# Design review: a nanobody against a DUF433 domain-containing protein

The target was a DUF433 domain-containing protein from Chloroflexota.

Target sequence: MQEKIMIPMYTYHLLQKRAKEMHATPDSMAETIIRLQLGSTKYIEQRPTSAGLQAYLRGTRVAVRHVAAFIKAGRTAEEITREDLPHLPISAIYEAVAYYYDHQEEIEAEIDANTSDAVHEQLRNMLSVEQFAHLTGQMA

Starting nanobody (VHH), numbered sequentially rather than by an antibody scheme: QLQLVESGGGLVQAGGSLRLSCTASGSTNLMGWFRQGPGKEREFVAVIEWSGRITYYVDSVKGRFTISRDNAKNTLYLQMNSLKSEDTAVYYCAARRSPFSTETYWGKGTRVTVSS

Structure prediction before any mutation:
Amino acid sequence: MQEKIMIPMYTYHLLQKRAKEMHATPDSMAETIIRLQLGSTKYIEQRPTSAGLQAYLRGTRVAVRHVAAFIKAGRTAEEITREDLPHLPISAIYEAVAYYYDHQEEIEAEIDANTSDAVHEQLRNMLSVEQFAHLTGQMA
Amino acid sequence: QLQLVESGGGLVQAGGSLRLSCTASGSTNLMGWFRQGPGKEREFVAVIEWSGRITYYVDSVKGRFTISRDNAKNTLYLQMNSLKSEDTAVYYCAARRSPFSTETYWGKGTRVTVSS
Repeated sequence: MQEKIMIPMYTYHLLQKRAKEMHATPDSMAETIIRLQLGSTKYIEQRPTSAGLQAYLRGTRVAVRHVAAFIKAGRTAEEITREDLPHLPISAIYEAVAYYYDHQEEIEAEIDANTSDAVHEQLRNMLSVEQFAHLTGQMA
Repeated sequence: QLQLVESGGGLVQAGGSLRLSCTASGSTNLMGWFRQGPGKEREFVAVIEWSGRITYYVDSVKGRFTISRDNAKNTLYLQMNSLKSEDTAVYYCAARRSPFSTETYWGKGTRVTVSS
């Protein structure tokens, strides 16, 4: 079953131009663009947290913001997969990178909201319970 | 394997200043300084996260020591001012690559001696 939508002629001409560049029809190009913008990703899910919905790699503790932090530090996806997150497939890392660039304002805000938690997680592994509580005001 | 190389240690008079450096062989998330004085256990000194926005210091060095980092050079710094004899120690650079890592990487240390 197929449905039709009405779009302005200007928008249709943009679609035609892109379709011609890609050696595709306007209909197939529209379906591709719409599915990419509205469809779920293979690896990315929105997950409820105390700071609201945040983007994560499905089934893992790894958020898109974690991958974004490595990219901002100058790491390549290959380096991240090899050295930092070797348990994840490189395709997941590339999807997270793509998500970051498509949603930079969102992910930058998530980085800002979660920086303290990331530091505390690492400090728990470097300090005694007493020292951690003293420095952070939190129980280990 | 991440490698950390400290430099900048030496002999300095009490009240003096010294700047330590630690160069990492790759990028890191959390970096910090620990120290081990004569006959003492290794103790935490200071830590700084990747963005530089969050730092922590042990109470005995607050106001005298400043931790900073230059991510373009993968380098960590410790500016030590108003040095005291109690600051005499081997200073170790430490780093973690992510909150998910089980490993802390350590340098070989650089000796700081504060004479009265």

All structures and binding outcomes here are computed predictions, and none was measured in an experiment.

## Round 1: R96T

Binder R96, in the CDR3 loop, lay against target helix residues Q122, N125 and M126 before its mutation to threonine. In the R96T variant, the binder's predicted hold on the target was about the same.

T96 touched only target Q122, with a hydrogen bond. Binder L30 picked up target M126 and the binder's S98 backbone bonded to Q122, which may have offset the shorter reach. R96 was retained.

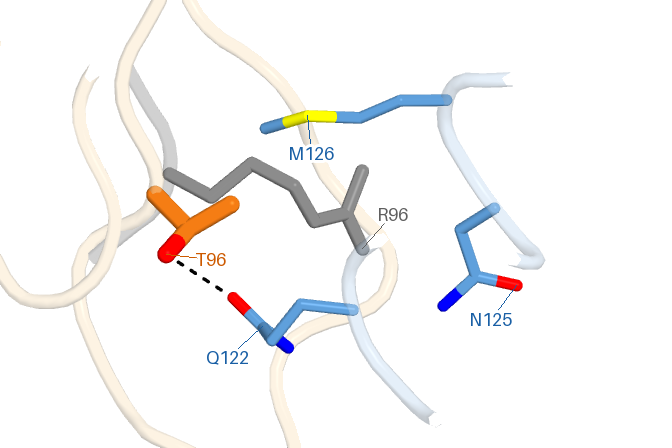
R96T, with the old side chain in gray, the new one in orange and target Q122, N125 and M126 in blue. In every panel, a dashed line is a polar contact in that particular model; the text goes by what most predictions agree on, which may be fewer bonds.

## Round 2: T104I

Near the end of CDR3, binder T104 only grazed target M126. Put simply, T104I made this binder stick more tightly in the prediction.

I104 rested against target N125 and M126. Hydrogen bonds also appeared nearby, from binder R96 to N125 and the target's Q122 backbone, and from the binder's T102 backbone to N125. A larger, nonpolar side chain probably suited the methionine better. The mutation was carried forward.

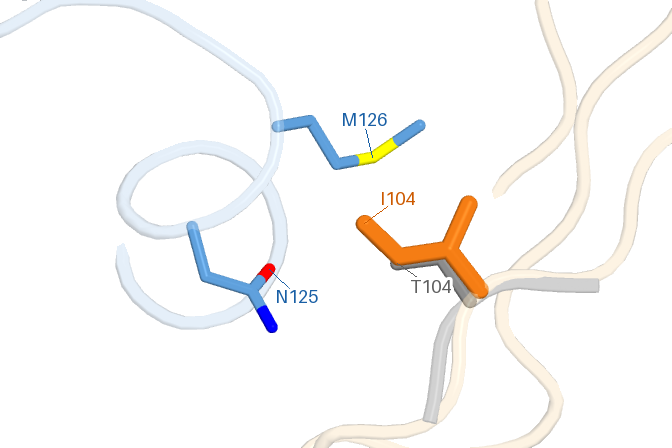
T104I beside target N125 and M126.

## Round 3: S98N

Binder S98, in CDR3, sat against target F70. With S98N, predicted affinity for the target improved.

N98 kept that contact and added a hydrogen bond to target D84. The longer amide probably reached a carboxylate that serine could not. S98N joined T104I in the best design so far.

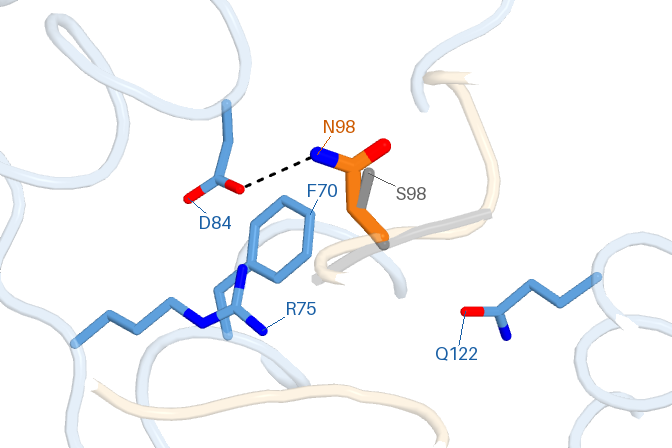
S98N among target F70, R75, D84 and Q122.

## Round 4: F100S

Binder F100, also in CDR3, nestled among target R61, V62, H66, F70 and L85, its backbone hydrogen-bonded to R61. In the F100S variant, the predicted hold was far weaker.

The binder could not be placed reliably, leaving no new contacts to interpret. Serine presumably could not fill the largely nonpolar site that the ring had occupied. F100 stayed.

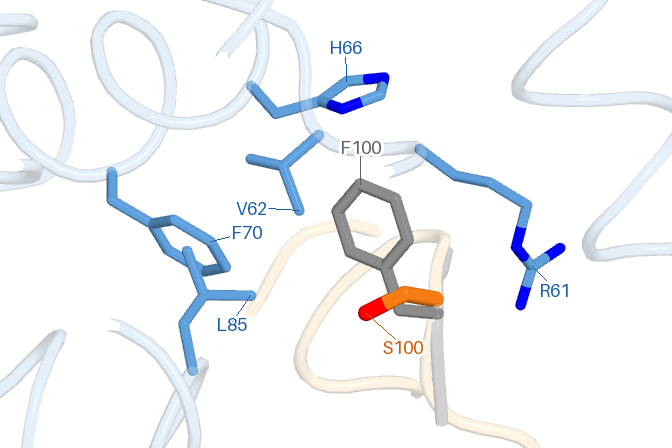
F100S with target R61, V62, H66, F70 and L85.

## Round 5: R97K

Binder R97, in CDR3, formed salt bridges with target E79 and D84 and touched E83. Its backbone bonded to target R75, despite their like charges. R97K was predicted to make the binder stick less tightly.

K97 touched E83 and bonded to its backbone, but both salt bridges were gone. Positive charge alone seemed insufficient, perhaps because arginine's broad guanidinium group spans the two acids better. The mutation was dropped.

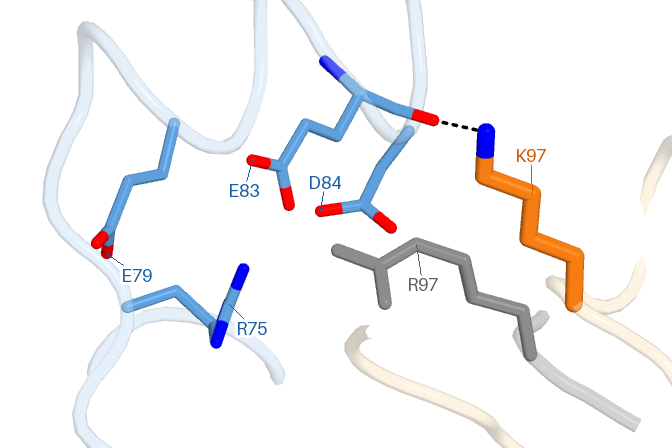
R97K near target R75, E79, E83 and D84.

## Round 6: R97W

Tryptophan replaced binder R97, the bridge to target E79 and D84. Predicted affinity for the target worsened sharply.

W97 lay against target R75 and D84 and hydrogen-bonded to D84, while binder S27 lost its bond to R75. A neutral ring was probably a poor substitute for charge pairing at this acidic patch. R97 was kept.

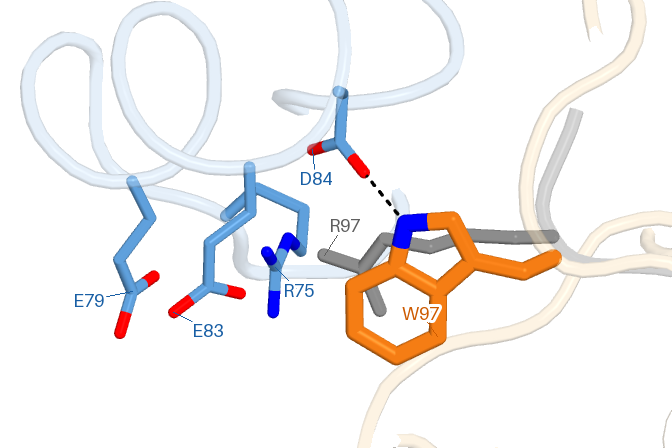
R97W beside target R75, E79, E83 and D84.

## Round 7: P99E

Binder P99, in the middle of CDR3, touched only target Q122. In the P99E variant, the modelled hold on the target was stronger.

E99 likewise touched only Q122, while binder N29 moved its hydrogen bond from Q122 to target R75. These contacts did not clearly explain the gain, although removing proline may have relaxed the loop. The best design so far now carried T104I, S98N and P99E.

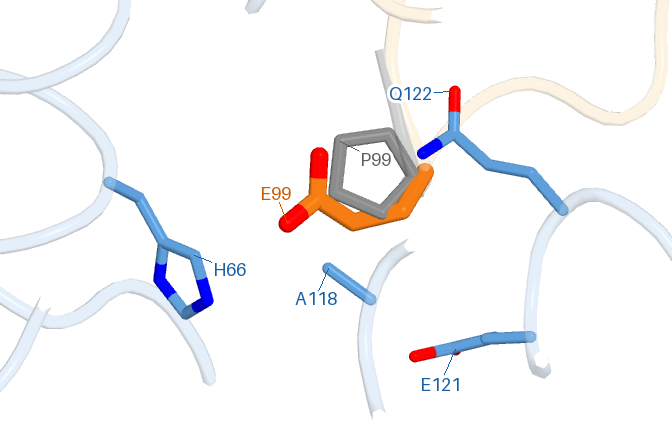
P99E with target H66, A118, E121 and Q122.

## Round 8: L30Y

Binder L30, in CDR1, leaned on target helix residues Q122 and L123. Put simply, L30Y made the modelled binder stick far less tightly.

Y30 touched target V119 and Q122 but not L123. Binder Y56 lost target L135 and T136, and binder D59 lost its bond to target H134, suggesting that the bulkier ring displaced the neighbouring interface. Leucine was retained.

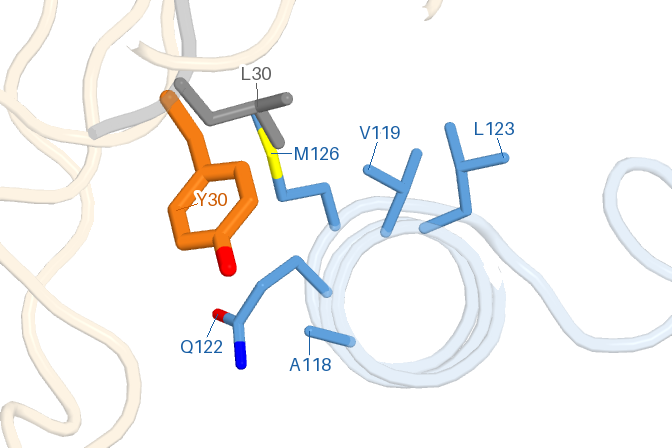
L30Y among target A118, V119, Q122, L123 and M126.

## Round 9: R97G

Binder R97 lay along target R75, E79, E83 and D84, with salt bridges to E79 and D84. After R97G, computed affinity worsened greatly.

G97 merely brushed target F70. Binder S27 and N29 lost their bonds to R75, and binder N98 its bond to D84, so the arginine probably also steadied the surrounding polar network. The mutation was set aside.

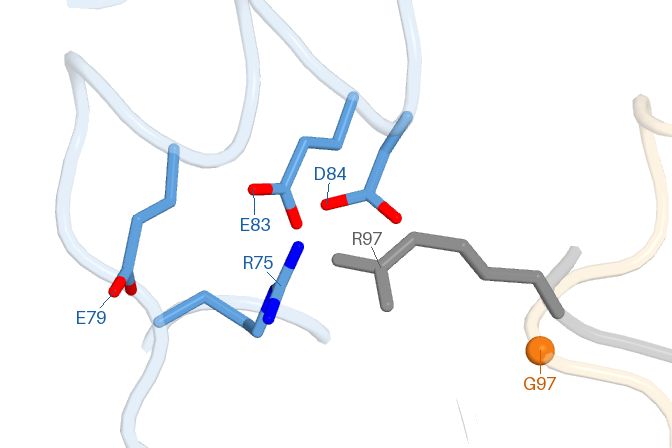
R97G with target R75, E79, E83 and D84.

## Round 10: V47W

Binder V47, in the framework just before CDR2, contacted target L123. In the V47W variant, the predicted hold was much weaker.

W47 still touched only L123, and binder I54 lost target S116 and V119. The indole was probably too large for this spot, pushing CDR2 off the helix without gaining a partner. Valine stayed.

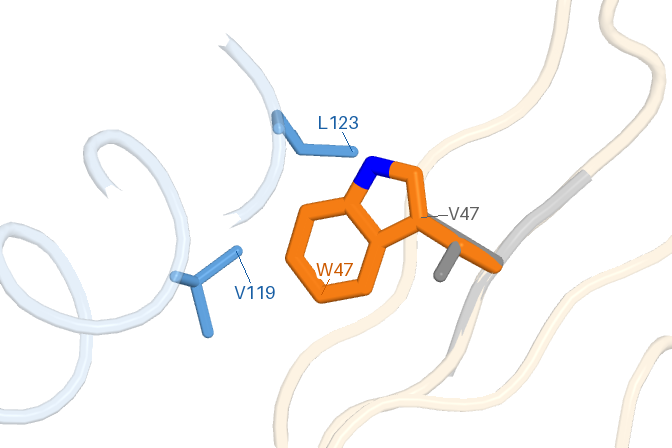
V47W beside target V119 and L123.

## Round 11: E99R

This mutation reversed the charge of binder E99, which touched target Q122. By prediction, E99R made the binder stick much less tightly.

R99 formed a salt bridge with target E121, bonded to H66 and touched A118 and Q122. However, it approached the positive target R65, and binder S27 and N29 lost their bonds to target R75. Repulsion and those losses may have outweighed the new contacts. E99 was kept.

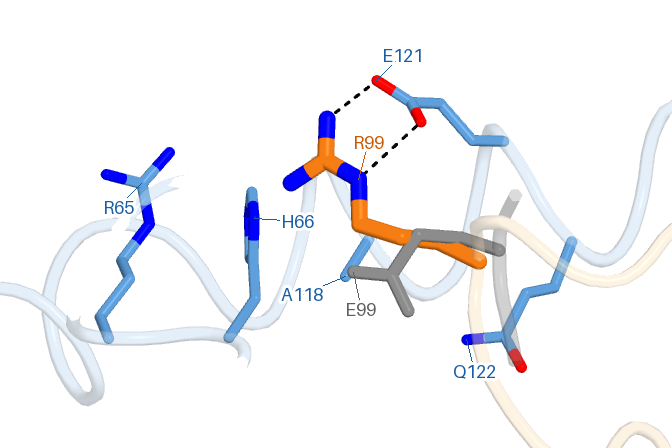
E99R among target R65, H66, A118, E121 and Q122.

## Round 12: S27Q

Binder S27, in CDR1, touched and hydrogen-bonded to target loop residue R75. With S27Q, predicted affinity fell steeply.

Q27 instead met target A73 and bonded to its backbone. Binder N29 and the binder's R97 backbone also lost their bonds to R75, suggesting that the longer side chain disturbed the arrangement around that arginine. Serine was retained.

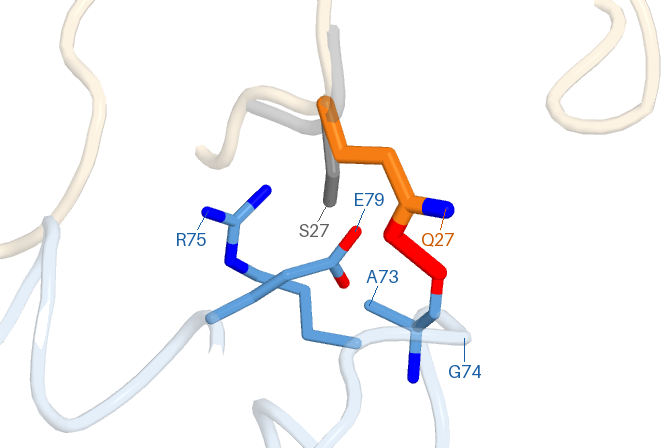
S27Q near target A73, G74, R75 and E79.

## Round 13: R97S

Serine took the place of binder R97, which paired with target E79 and D84. In the R97S variant, the computed hold was far weaker.

S97 made no lasting contact, and binder S27 and N29 lost their bonds to target R75. A small polar group apparently had neither the reach nor the charge for the acids. The mutation was dropped.

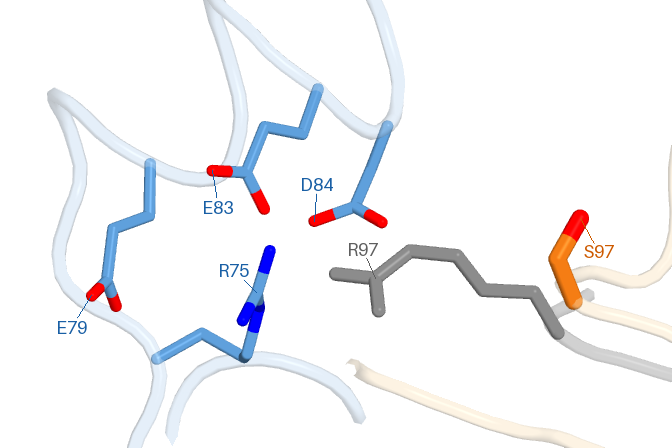
R97S with target R75, E79, E83 and D84.

## Round 14: E99F

Phenylalanine replaced binder E99, whose only partner was target Q122. Put simply, E99F was predicted to make the binder stick far less tightly.

F99 touched target H66, A69, F70 and A118 instead. Meanwhile, binder R96 lost its bond to target N125, and binder N29 its bond to target R75. Seating the ring may have pulled these polar contacts out of position. Glutamate stayed.

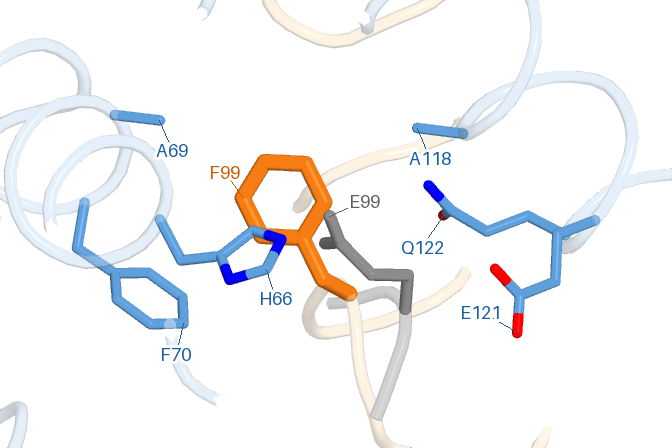
E99F among target H66, A69, F70, A118, E121 and Q122.

## Round 15: L30F

Binder L30, against target Q122 and L123, became phenylalanine. Modelled affinity for the target worsened greatly.

F30 touched target A118, V119 and Q122 but left L123, and binder R96 lost its bonds to target N125 and the Q122 backbone. As with tyrosine, binder Y56 lost target L135, pointing to ring bulk rather than the hydroxyl as the likely problem. L30 was kept.

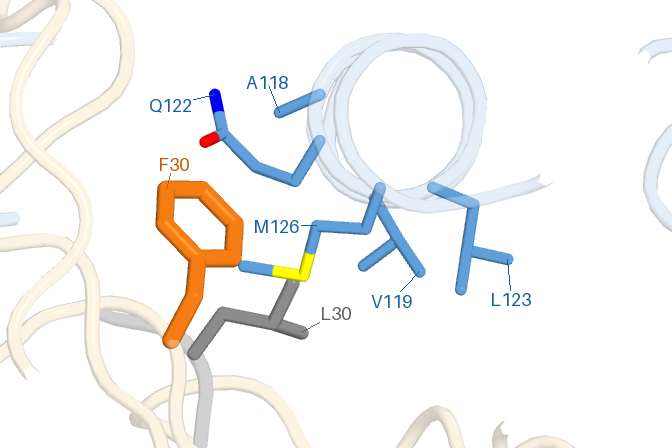
L30F with target A118, V119, Q122, L123 and M126.

## Round 16: R96I

Binder R96 rested on target Q122 and M126 and bonded to N125 and the Q122 backbone. In the R96I variant, the predicted hold was much weaker.

I96 kept the packing but could form neither bond. Threonine may have been tolerated in round 1 because it offered its own hydrogen bond, and because R96 gained these bonds only with T104I. The differing backgrounds left that uncertain. R96 stayed.

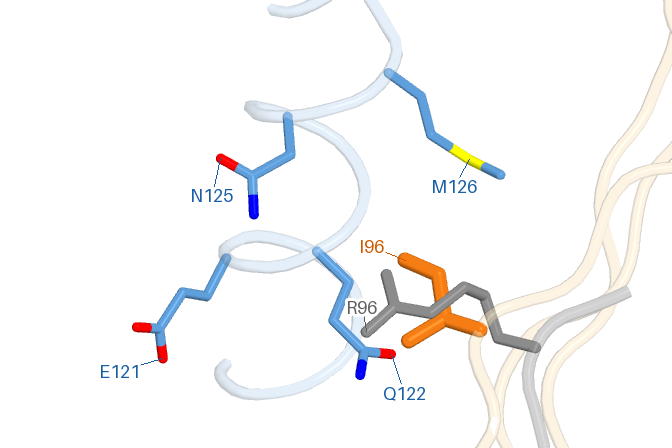
R96I beside target E121, Q122, N125 and M126.

## Round 17: W50D

Binder W50, in CDR2, covered target helix residues A69, K72 and A73. W50D made the binder stick far less tightly in the model.

D50 found no stable partner, not even K72, and bonds from binder N29 and R97 to target R75 disappeared. The two alanines probably favored a broad nonpolar face over a short, charged group. Tryptophan was retained.

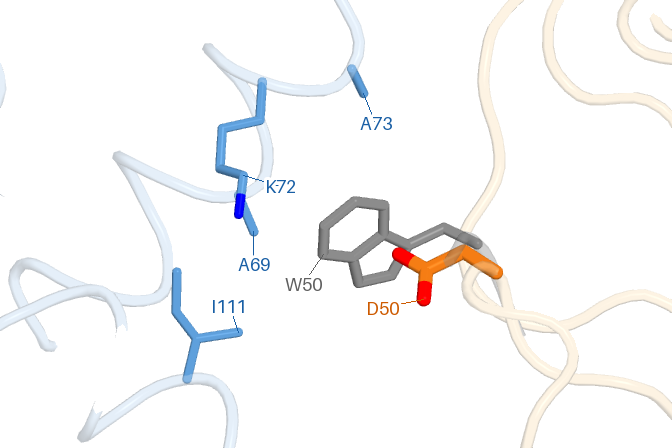
W50D near target A69, K72, A73 and I111.

## Round 18: E99W

Binder E99, resting on target Q122, became tryptophan. Predicted affinity for the target worsened.

W99 lay against target H66, A69 and F70, while binder R97 lost its close packing with target E79 and D84. Again, a ring seemed to gain contacts at its neighbours' expense. The contacts did not explain why it cost less than the smaller phenylalanine. E99 was kept.

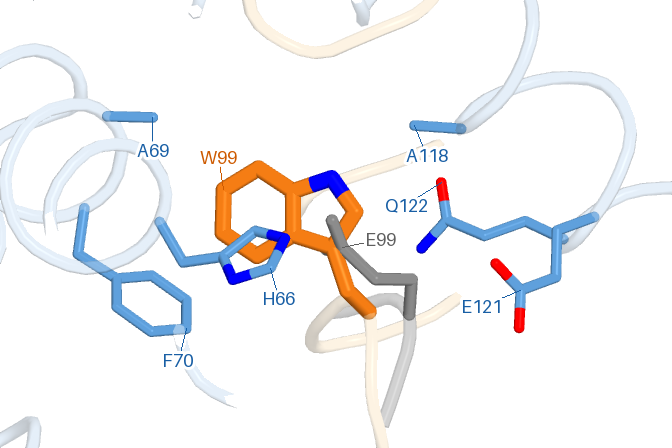
E99W with target H66, A69, F70, A118, E121 and Q122.

## The best design

The best design overall came from round 7 and carried S98N, P99E and T104I. Its predicted binding was far better than that of the starting nanobody, and its interface was modelled with confidence.

Final sequence: QLQLVESGGGLVQAGGSLRLSCTASGSTNLMGWFRQGPGKEREFVAVIEWSGRITYYVDSVKGRFTISRDNAKNTLYLQMNSLKSEDTAVYYCAARRNEFSTEIYWGKGTRVTVSS

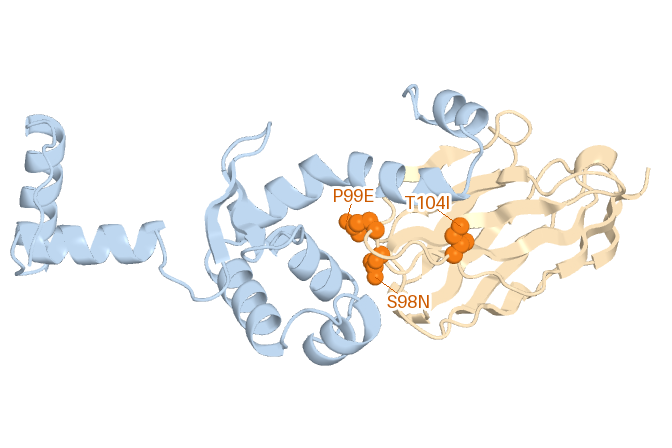
The final complex, with the target in pale blue, the binder in pale orange and the side chains that differ from the start as orange spheres.

## What this target wants from a binder

At the target's acidic E79 and D84, the predictions favored arginine at binder position 97, supported by asparagine at 98. Lysine at 97 was worse, and tryptophan, glycine and serine were far worse. Nearby, the short binder S27 suited target R75 better than glutamine did.

Nonpolar patches favored side chains of matching size: binder F100 among target V62, H66, F70 and L85, binder W50 over target A69 and A73, and binder I104 against target M126. Beside target L123, the compact aliphatic binder residues L30 and V47 were preferred to aromatics. Binder R96 supplied hydrogen bonds to target Q122 and N125 that isoleucine could not. Binder F34, F44, E49, R53, I54, Y56 and D59 also lined the interface, but their preferences were not tested.

At binder position 99, glutamate was favored over proline, arginine and both aromatics tried, although the last three touched more of the target. Overall, the predictions argued against small polar replacements for binder W50, R97 or F100, and against larger side chains at 27, 30, 47 or 99 that disturbed contacts elsewhere.